# Nanobody designs against a Glomeraceae EF-hand domain-containing protein

Target, an EF-hand domain-containing protein from Glomeraceae: MSLNNNNISNDDENFLKDFLKDFYRQIIKIENYKKIENILIDWIKDYFIIKEKNSLMILQLMENHEEKENWFSSLIGFFYEFDIDDNNIMDKNKSLNFYLLSINNYKDKKLNSMYQLLNIIISKYLLSFYYYKDIISL

Starting nanobody, numbered sequentially along the chain: QVQLVESGGGLVQAGGSLRLSCVVSGSVSSDDLFGWYRQAPGKQRELVAAIISIDFTEYVDSVKGRFTISKDNAKKTVYLQMNSLKPEDTADYFCNLFDLSGPDYEVWGQGTQVTVSS

The predicted pose of the binder on its target:
């Protein structure tokens, strides 16, 4: 049970922050963009199994977070781009909008957190992979 | 353990320049994310600039075109070149390392004071 009436617990908050940092660590190491989708999807599946987390619950925690747009829009977009655990949530237009949200927001807002910077960097990487797939499919 | 030691702060007239240095002791990765933050009296700490590589830098809008972040991997040093300084740049400046491979995710220096007189 959360200690505040309508927000996530401190343990859940710390998990989301660690997940963002760990996802950043994975994405910056990737050299083979042809396999990047499978590498990241497999990594997330293993990460949630090890941490005993449910992917839909984590998506809900991120979407209900007060810093959803500034810290987690990259990860939220990724969950909508891919069907990680067969949840039937795939929505590529929504995914694109979330990636662009973090990038557009930093142009208009003061950066005040390393989590915001990680979110922007991740969104730029994921957006570049998104457009690369479109180029190849032509 | 990784430690960060800032230097190069001081008193400067508006329009002047300073170069901050952040010397890193210990083991670091070329993929580590470094940042310069600042905190003015009574204000929250804010990101100023960040760098992964020469091709991946970010700046807060208020310093774009005036400040340049860079790093020298051989010297294990991160720099912040500050030009055209303004009184609103007065703050304590902190070097930060986002160390994703160590037991602690963030490492902070002790800070260096920059004062810009009008």

All structures were modeled, and every effect on binding is a prediction rather than a measurement.

## E58→R + N96→Y + F98→R

In the binder, E58 (CDR2) packed on target L117 and formed a salt bridge with K124. In CDR3, N96 grazed target M114, and F98 packed on K21 and M114. The variant was predicted to bind less tightly than the running best, the starting nanobody. It had no reliable pose, possibly because both arginines brought positive charge toward target lysines.

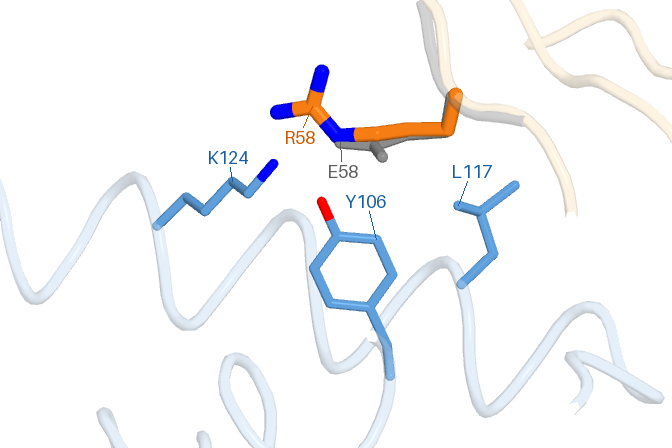
E58→R overlaid on the earlier pose near target Y106, L117 and K124, with the old side chain gray, the new one orange and target residues blue. The close-ups each come from a single predicted structure, whose polar contacts are dashed; only those that persist from model to model count as bonds in the text.

## I52→V + F98→Y

Binder I52 (CDR2) rested on target Y24, and F98 on K21 and M114. This design was modeled as about as tight a binder as the running best, which was retained. The shorter V52 only brushed target Y24 and I28, Y98 packed on M114 alone, and binder L33 lost its packing on M114. These small losses were apparently tolerated.

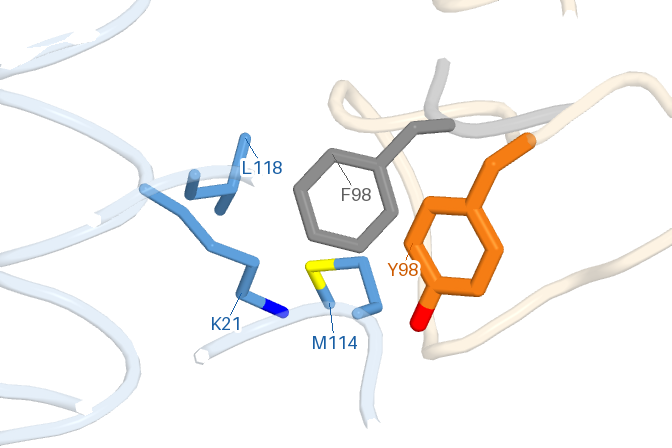
F98→Y with target K21, M114 and L118.

## D31→I + F98→Y + L100→I

Binder D31 (CDR1) grazed target I28, and F98 packed on K21 and M114. Binder L100 (CDR3) lay on target Y24, its backbone hydrogen-bonded to R25. Together, the replacements were likely detrimental to predicted binding. No dependable pose emerged. Because Y98 had been tolerated in the preceding design, the lost charge at 31 or the altered branching at 100 seemed likelier causes.

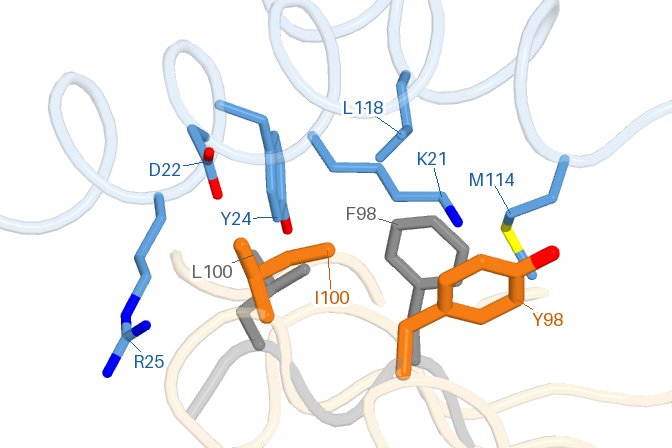
L100→I and F98→Y overlaid on the earlier pose near target K21, D22, Y24, R25, M114 and L118.

## S53→I

Binder S53 (CDR2) had no stable contact with the target. The variant was computed to bind less tightly than the running best and could not be placed with confidence. Contacts did not explain this, although a bulky, β-branched residue may have disturbed the loop.

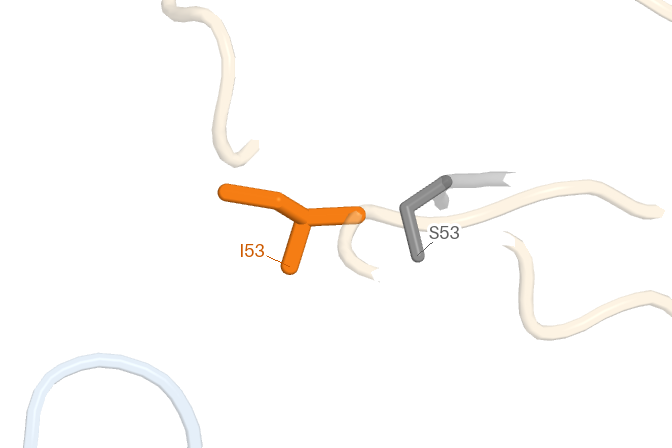
S53→I overlaid on the earlier pose, with no target residue close enough to show.

## F56→S + N96→K + S101→L

Binder F56 (CDR2) packed on target I121 and Y125, while N96 and S101 (CDR3) lightly touched target M114 and R25, respectively. The resulting nanobody was a looser predicted binder than the running best, with no well-defined pose. Shortening residue 56 or placing a charge beside nonpolar M114 could each have contributed.

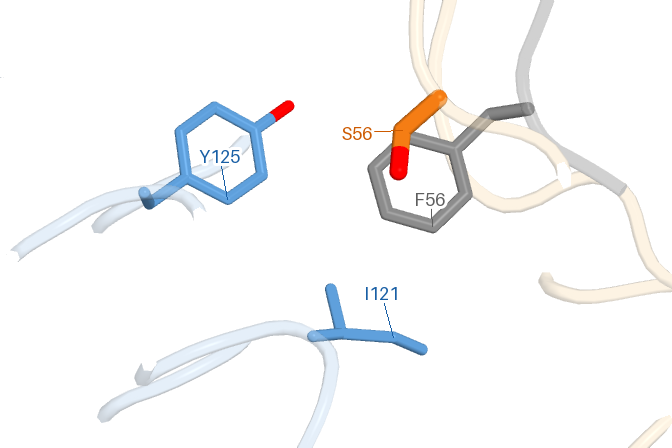
F56→S with target I121 and Y125.

## F56→R

This replacement exchanged only the binder ring lying on target I121 and Y125. It was predicted to be highly beneficial, and the design became the running best.

R56 merely grazed target I121, and the pose shifted. Binder A50 moved from target L117 to M114, and the backbone of binder D99 gained a hydrogen bond to K21. Binder L33 lost its packing on L117, and I52 its packing on Y24. The gain probably came from reseating the nanobody, since arginine itself made little contact.

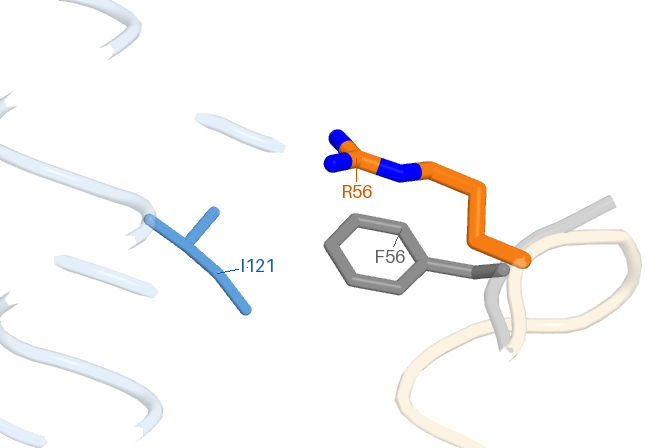
F56→R beside target I121, with the old binder overlaid on the new pose.

## E58→I + F98→W

Binder E58 now packed on target L117, and F98 on K21, M114, Y115 and L118. The variant was expected to bind far less tightly than the running best.

I58 reached target L117 and I121, but W98 kept only M114, and the pose moved. Despite new packing by binder L33 and Q44, three framework links broke: the hydrogen bond from Y37 to the target M114 backbone, the salt bridge from E46 to target K110, and the backbone hydrogen bond from L47 to target L111. Added hydrophobic bulk apparently could not make up for them.

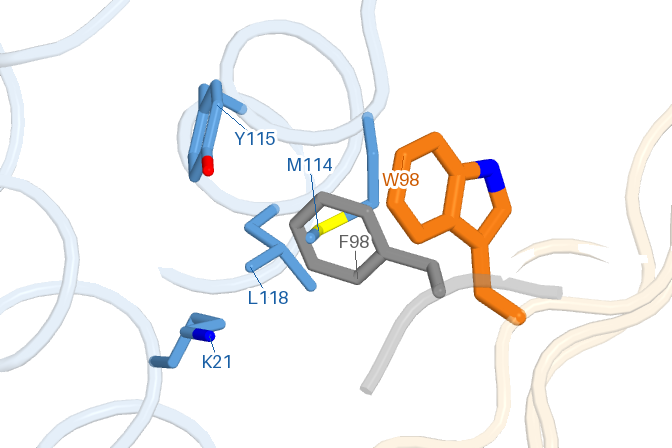
F98→W with target K21, M114, Y115 and L118.

## L33→I + I52→L

Binder L33 (CDR1) packed on target M114. Binder I52 packed on L117 and I121, with a backbone hydrogen bond to Y24. The design was a tighter predicted binder and became the running best. Both new side chains kept the packing partners of the old ones, and binder R56 now packed on I121. The altered branching may have refined the fit, though neither replacement was tested alone.

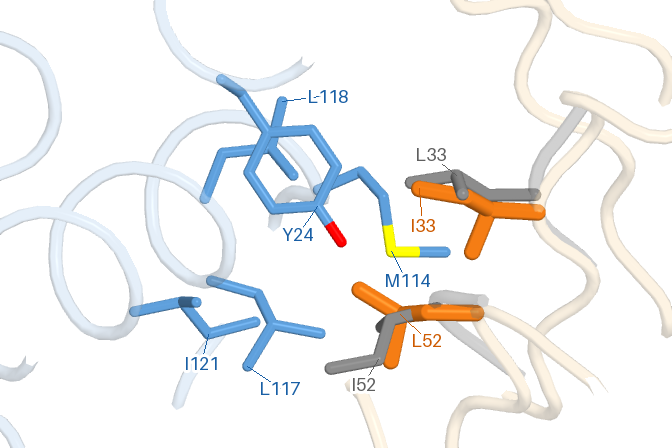
I52→L and L33→I with target Y24, M114, L117, L118 and I121.

## L52→I + E58→I

Binder L52 and E58 both packed on target L117 and I121. The pair of replacements was computed to be strongly detrimental. I58 kept both contacts, but I52 held only I121, while binder A50 lost its packing on M114 and R56 on I121. Both designs containing I58 had fared much worse, suggesting that glutamate suited this position, although each carried a second replacement.

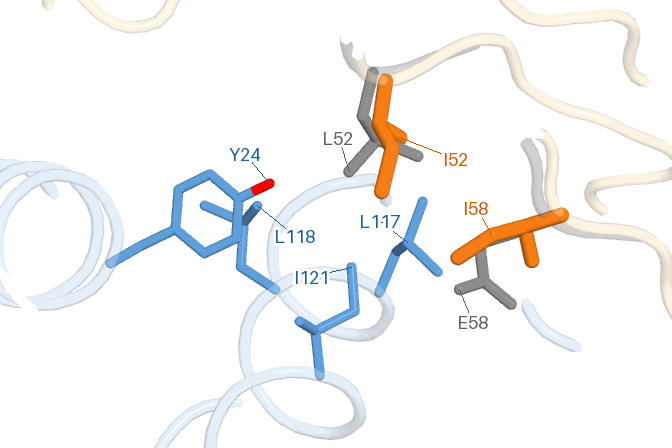
L52→I and E58→I with target Y24, L117, L118 and I121.

## F98→P

The ring of binder F98 lay against target K21, M114 and Y115. The variant was modeled to bind less tightly than the running best.

P98 packed only on M114 and made a backbone hydrogen bond to K21. Binder D99 traded its backbone bond to K21 for salt bridges with target K21 and R25. Binder D31 lost its salt bridge to R25, and Y59 its backbone bond to target Y106. The new charge pairs apparently did not replace the ring's packing and the lost bonds.

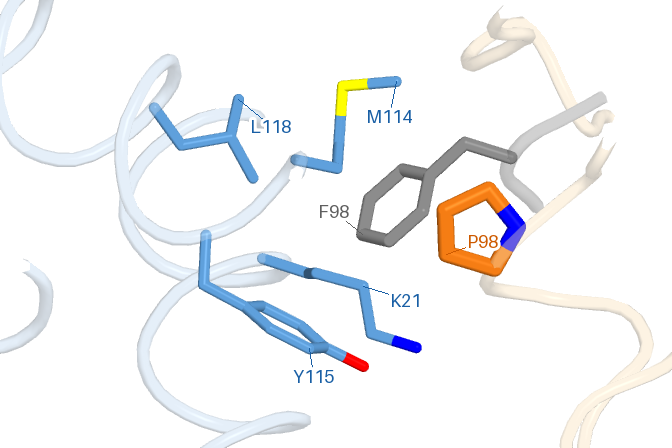
F98→P with target K21, M114, Y115 and L118.

## A50→M + L100→W + P103→D

Binder A50 (CDR2) packed on target M114 and L100 on K21, Y24 and R25, while P103 (CDR3) grazed D18 and K21. The result was a far looser predicted binder than the running best.

The pose shifted, placing M50 on target L117 and I121, and W100 on K21, Y24, M114 and L118. D103 had no stable contact. Binder I33 lost its packing on M114, Y37 its hydrogen bond, and E46 its packing on K110. The larger side chains probably pushed the nanobody out of place.

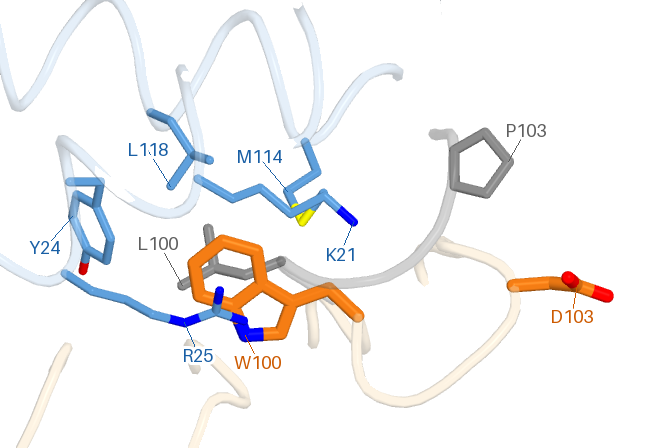
L100→W and P103→D near target K21, Y24, R25, M114 and L118, with the old binder overlaid on the new pose.

## L52→F + R56→M + D104→Y

Binder L52 packed on target L117 and I121, and R56 packed on I121 and hydrogen-bonded to Y125. Binder D104 (CDR3) formed a salt bridge with target K17 and a hydrogen bond with Y115. The combination was predicted to be highly detrimental.

F52 added target Y24, M56 packed on I121 and Y125, and Y104 moved to M114. Binder Y37 again lost its hydrogen bond, and A50 its packing on M114. Exchanging polar links for bulk may have loosened the hold around M114.

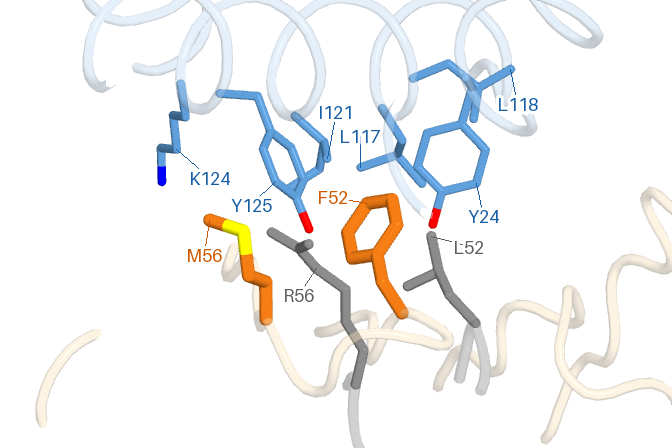
L52→F and R56→M with target Y24, L117, L118, I121, K124 and Y125.

## S101→Y + G102→S + D104→N

In CDR3, S101 grazed target R25, the G102 backbone hydrogen-bonded to K21, and D104 engaged K17 and Y115. The variant was expected to bind about as tightly as the running best, which stayed in place. Y101 packed on target R25, S102 kept the backbone bond, and N104 hydrogen-bonded to N14 and K17. These contacts may have offset the salt bridges lost at binder positions 31 and 104.

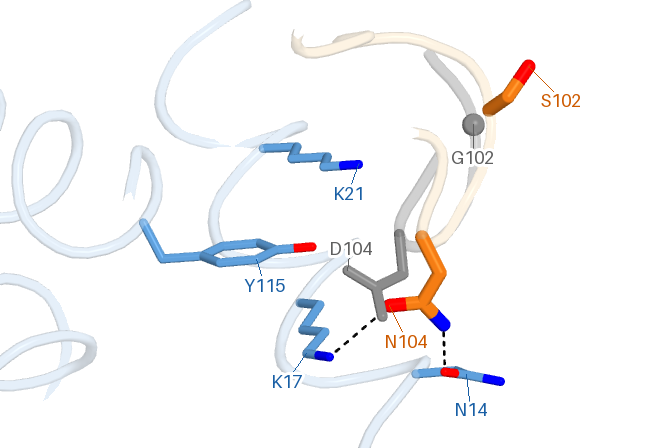
D104→N and G102→S with target N14, K17, K21 and Y115.

## D99→S + G102→R + D104→N

Binder D99 and G102 each made a backbone hydrogen bond to target K21, and D104 was paired with K17 and Y115. The design was computed to be a tighter binder and became the running best. S99 and R102 preserved both backbone bonds, while N104 only brushed target N14, K17, D18, K21 and Y115. The contacts did not explain the gain, though a less negative loop may have sat better near target D18.

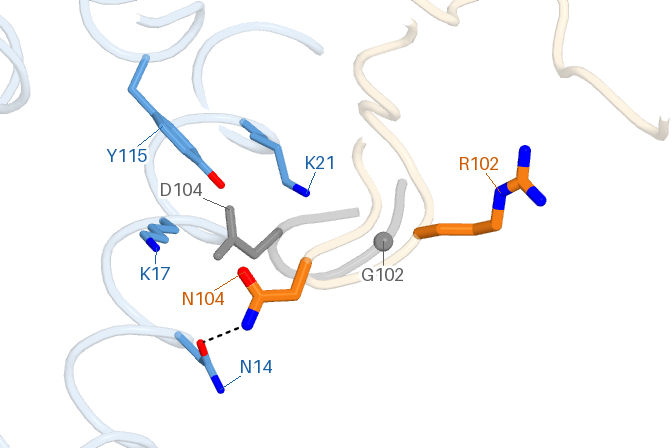
D104→N and G102→R with target N14, K17, K21 and Y115.

## S101→R

Binder S101 made only glancing contact with target R25. The replacement was likely neutral for predicted binding and was not kept. R101 lay close to the like charge of R25, but perhaps had enough access to solvent to soften the repulsion.

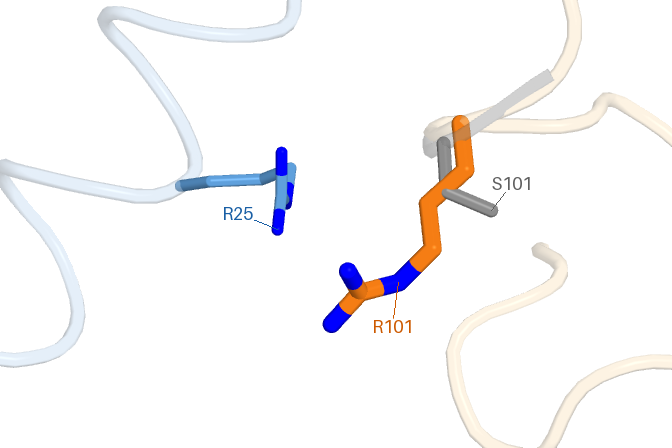
S101→R with target R25.

## F98→V + R102→Q

Binder F98 packed on target K21, M114, Y115 and L118, and the R102 backbone bonded to K21. The variant was predicted to bind less tightly than the running best. Q102 kept that bond, but V98 reached only M114. New contacts from binder Y37 and N104 did not compensate. The smaller side chain at 98 was a plausible cause, although it was not isolated.

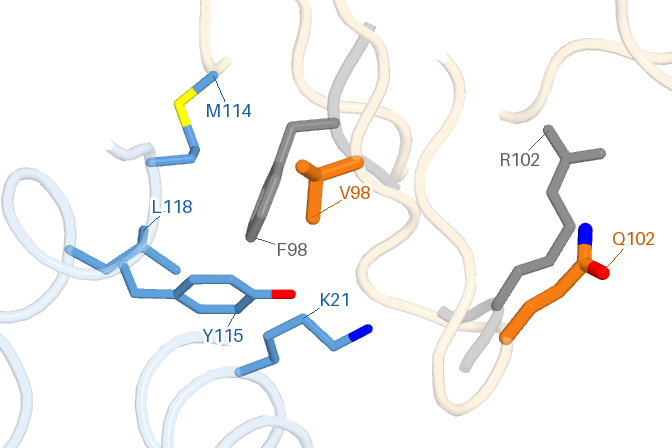
F98→V and R102→Q with target K21, M114, Y115 and L118.

## Final design and target preferences

The best design carried L33→I + I52→L + F56→R + D99→S + G102→R + D104→N. It had a confidently modeled interface and was predicted to bind far more tightly than the starting nanobody.

Final sequence: QVQLVESGGGLVQAGGSLRLSCVVSGSVSSDDIFGWYRQAPGKQRELVAAILSIDRTEYVDSVKGRFTISKDNAKKTVYLQMNSLKPEDTADYFCNLFSLSRPNYEVWGQGTQVTVSS

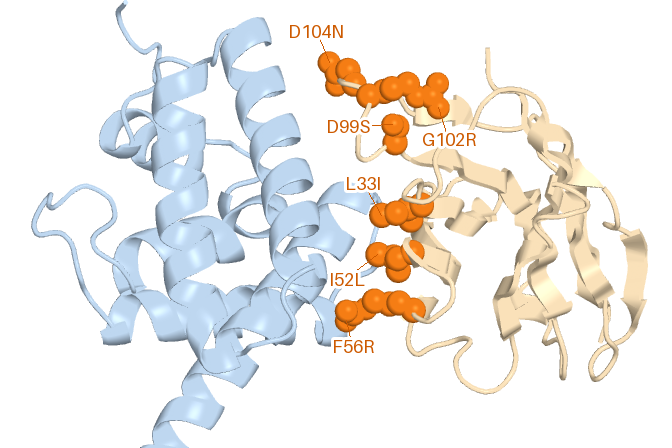
The final complex, with the target pale blue, the binder pale orange and side chains that differ from the start as orange spheres.

The predictions favored closely fitted nonpolar side chains on the target's helical patch of M114, L117, L118 and I121. Binder I33 and the small A50 met M114, L52 covered L117, I121 and Y24, and F98 bridged K21, M114, Y115 and L118. No replacement at 98 improved on phenylalanine. Binder L100 added packing on target K21, Y24 and R25.

Around this core, the models favored polar links. Arginine at binder position 56, the largest single gain, ultimately packed on target I121 and hydrogen-bonded to Y125. Framework Y37, E46 and L47 held the target stretch from K110 to M114, Y59 bonded to target Y106, and D31 paired with R25. The backbones of binder residues 99 and 102 held target K21, and positions 99, 101, 102 and 104 tolerated some variation in side chain.

The predictions argued against isoleucine at binder position 53 and proline at 98. Less certainly, because these came in combinations, they disfavored replacing E58, enlarging 96, and adding large side chains at 50, 52, 98 or 100. Extra hydrophobic contact was repeatedly predicted not to pay when the framework lost its hold around target M114.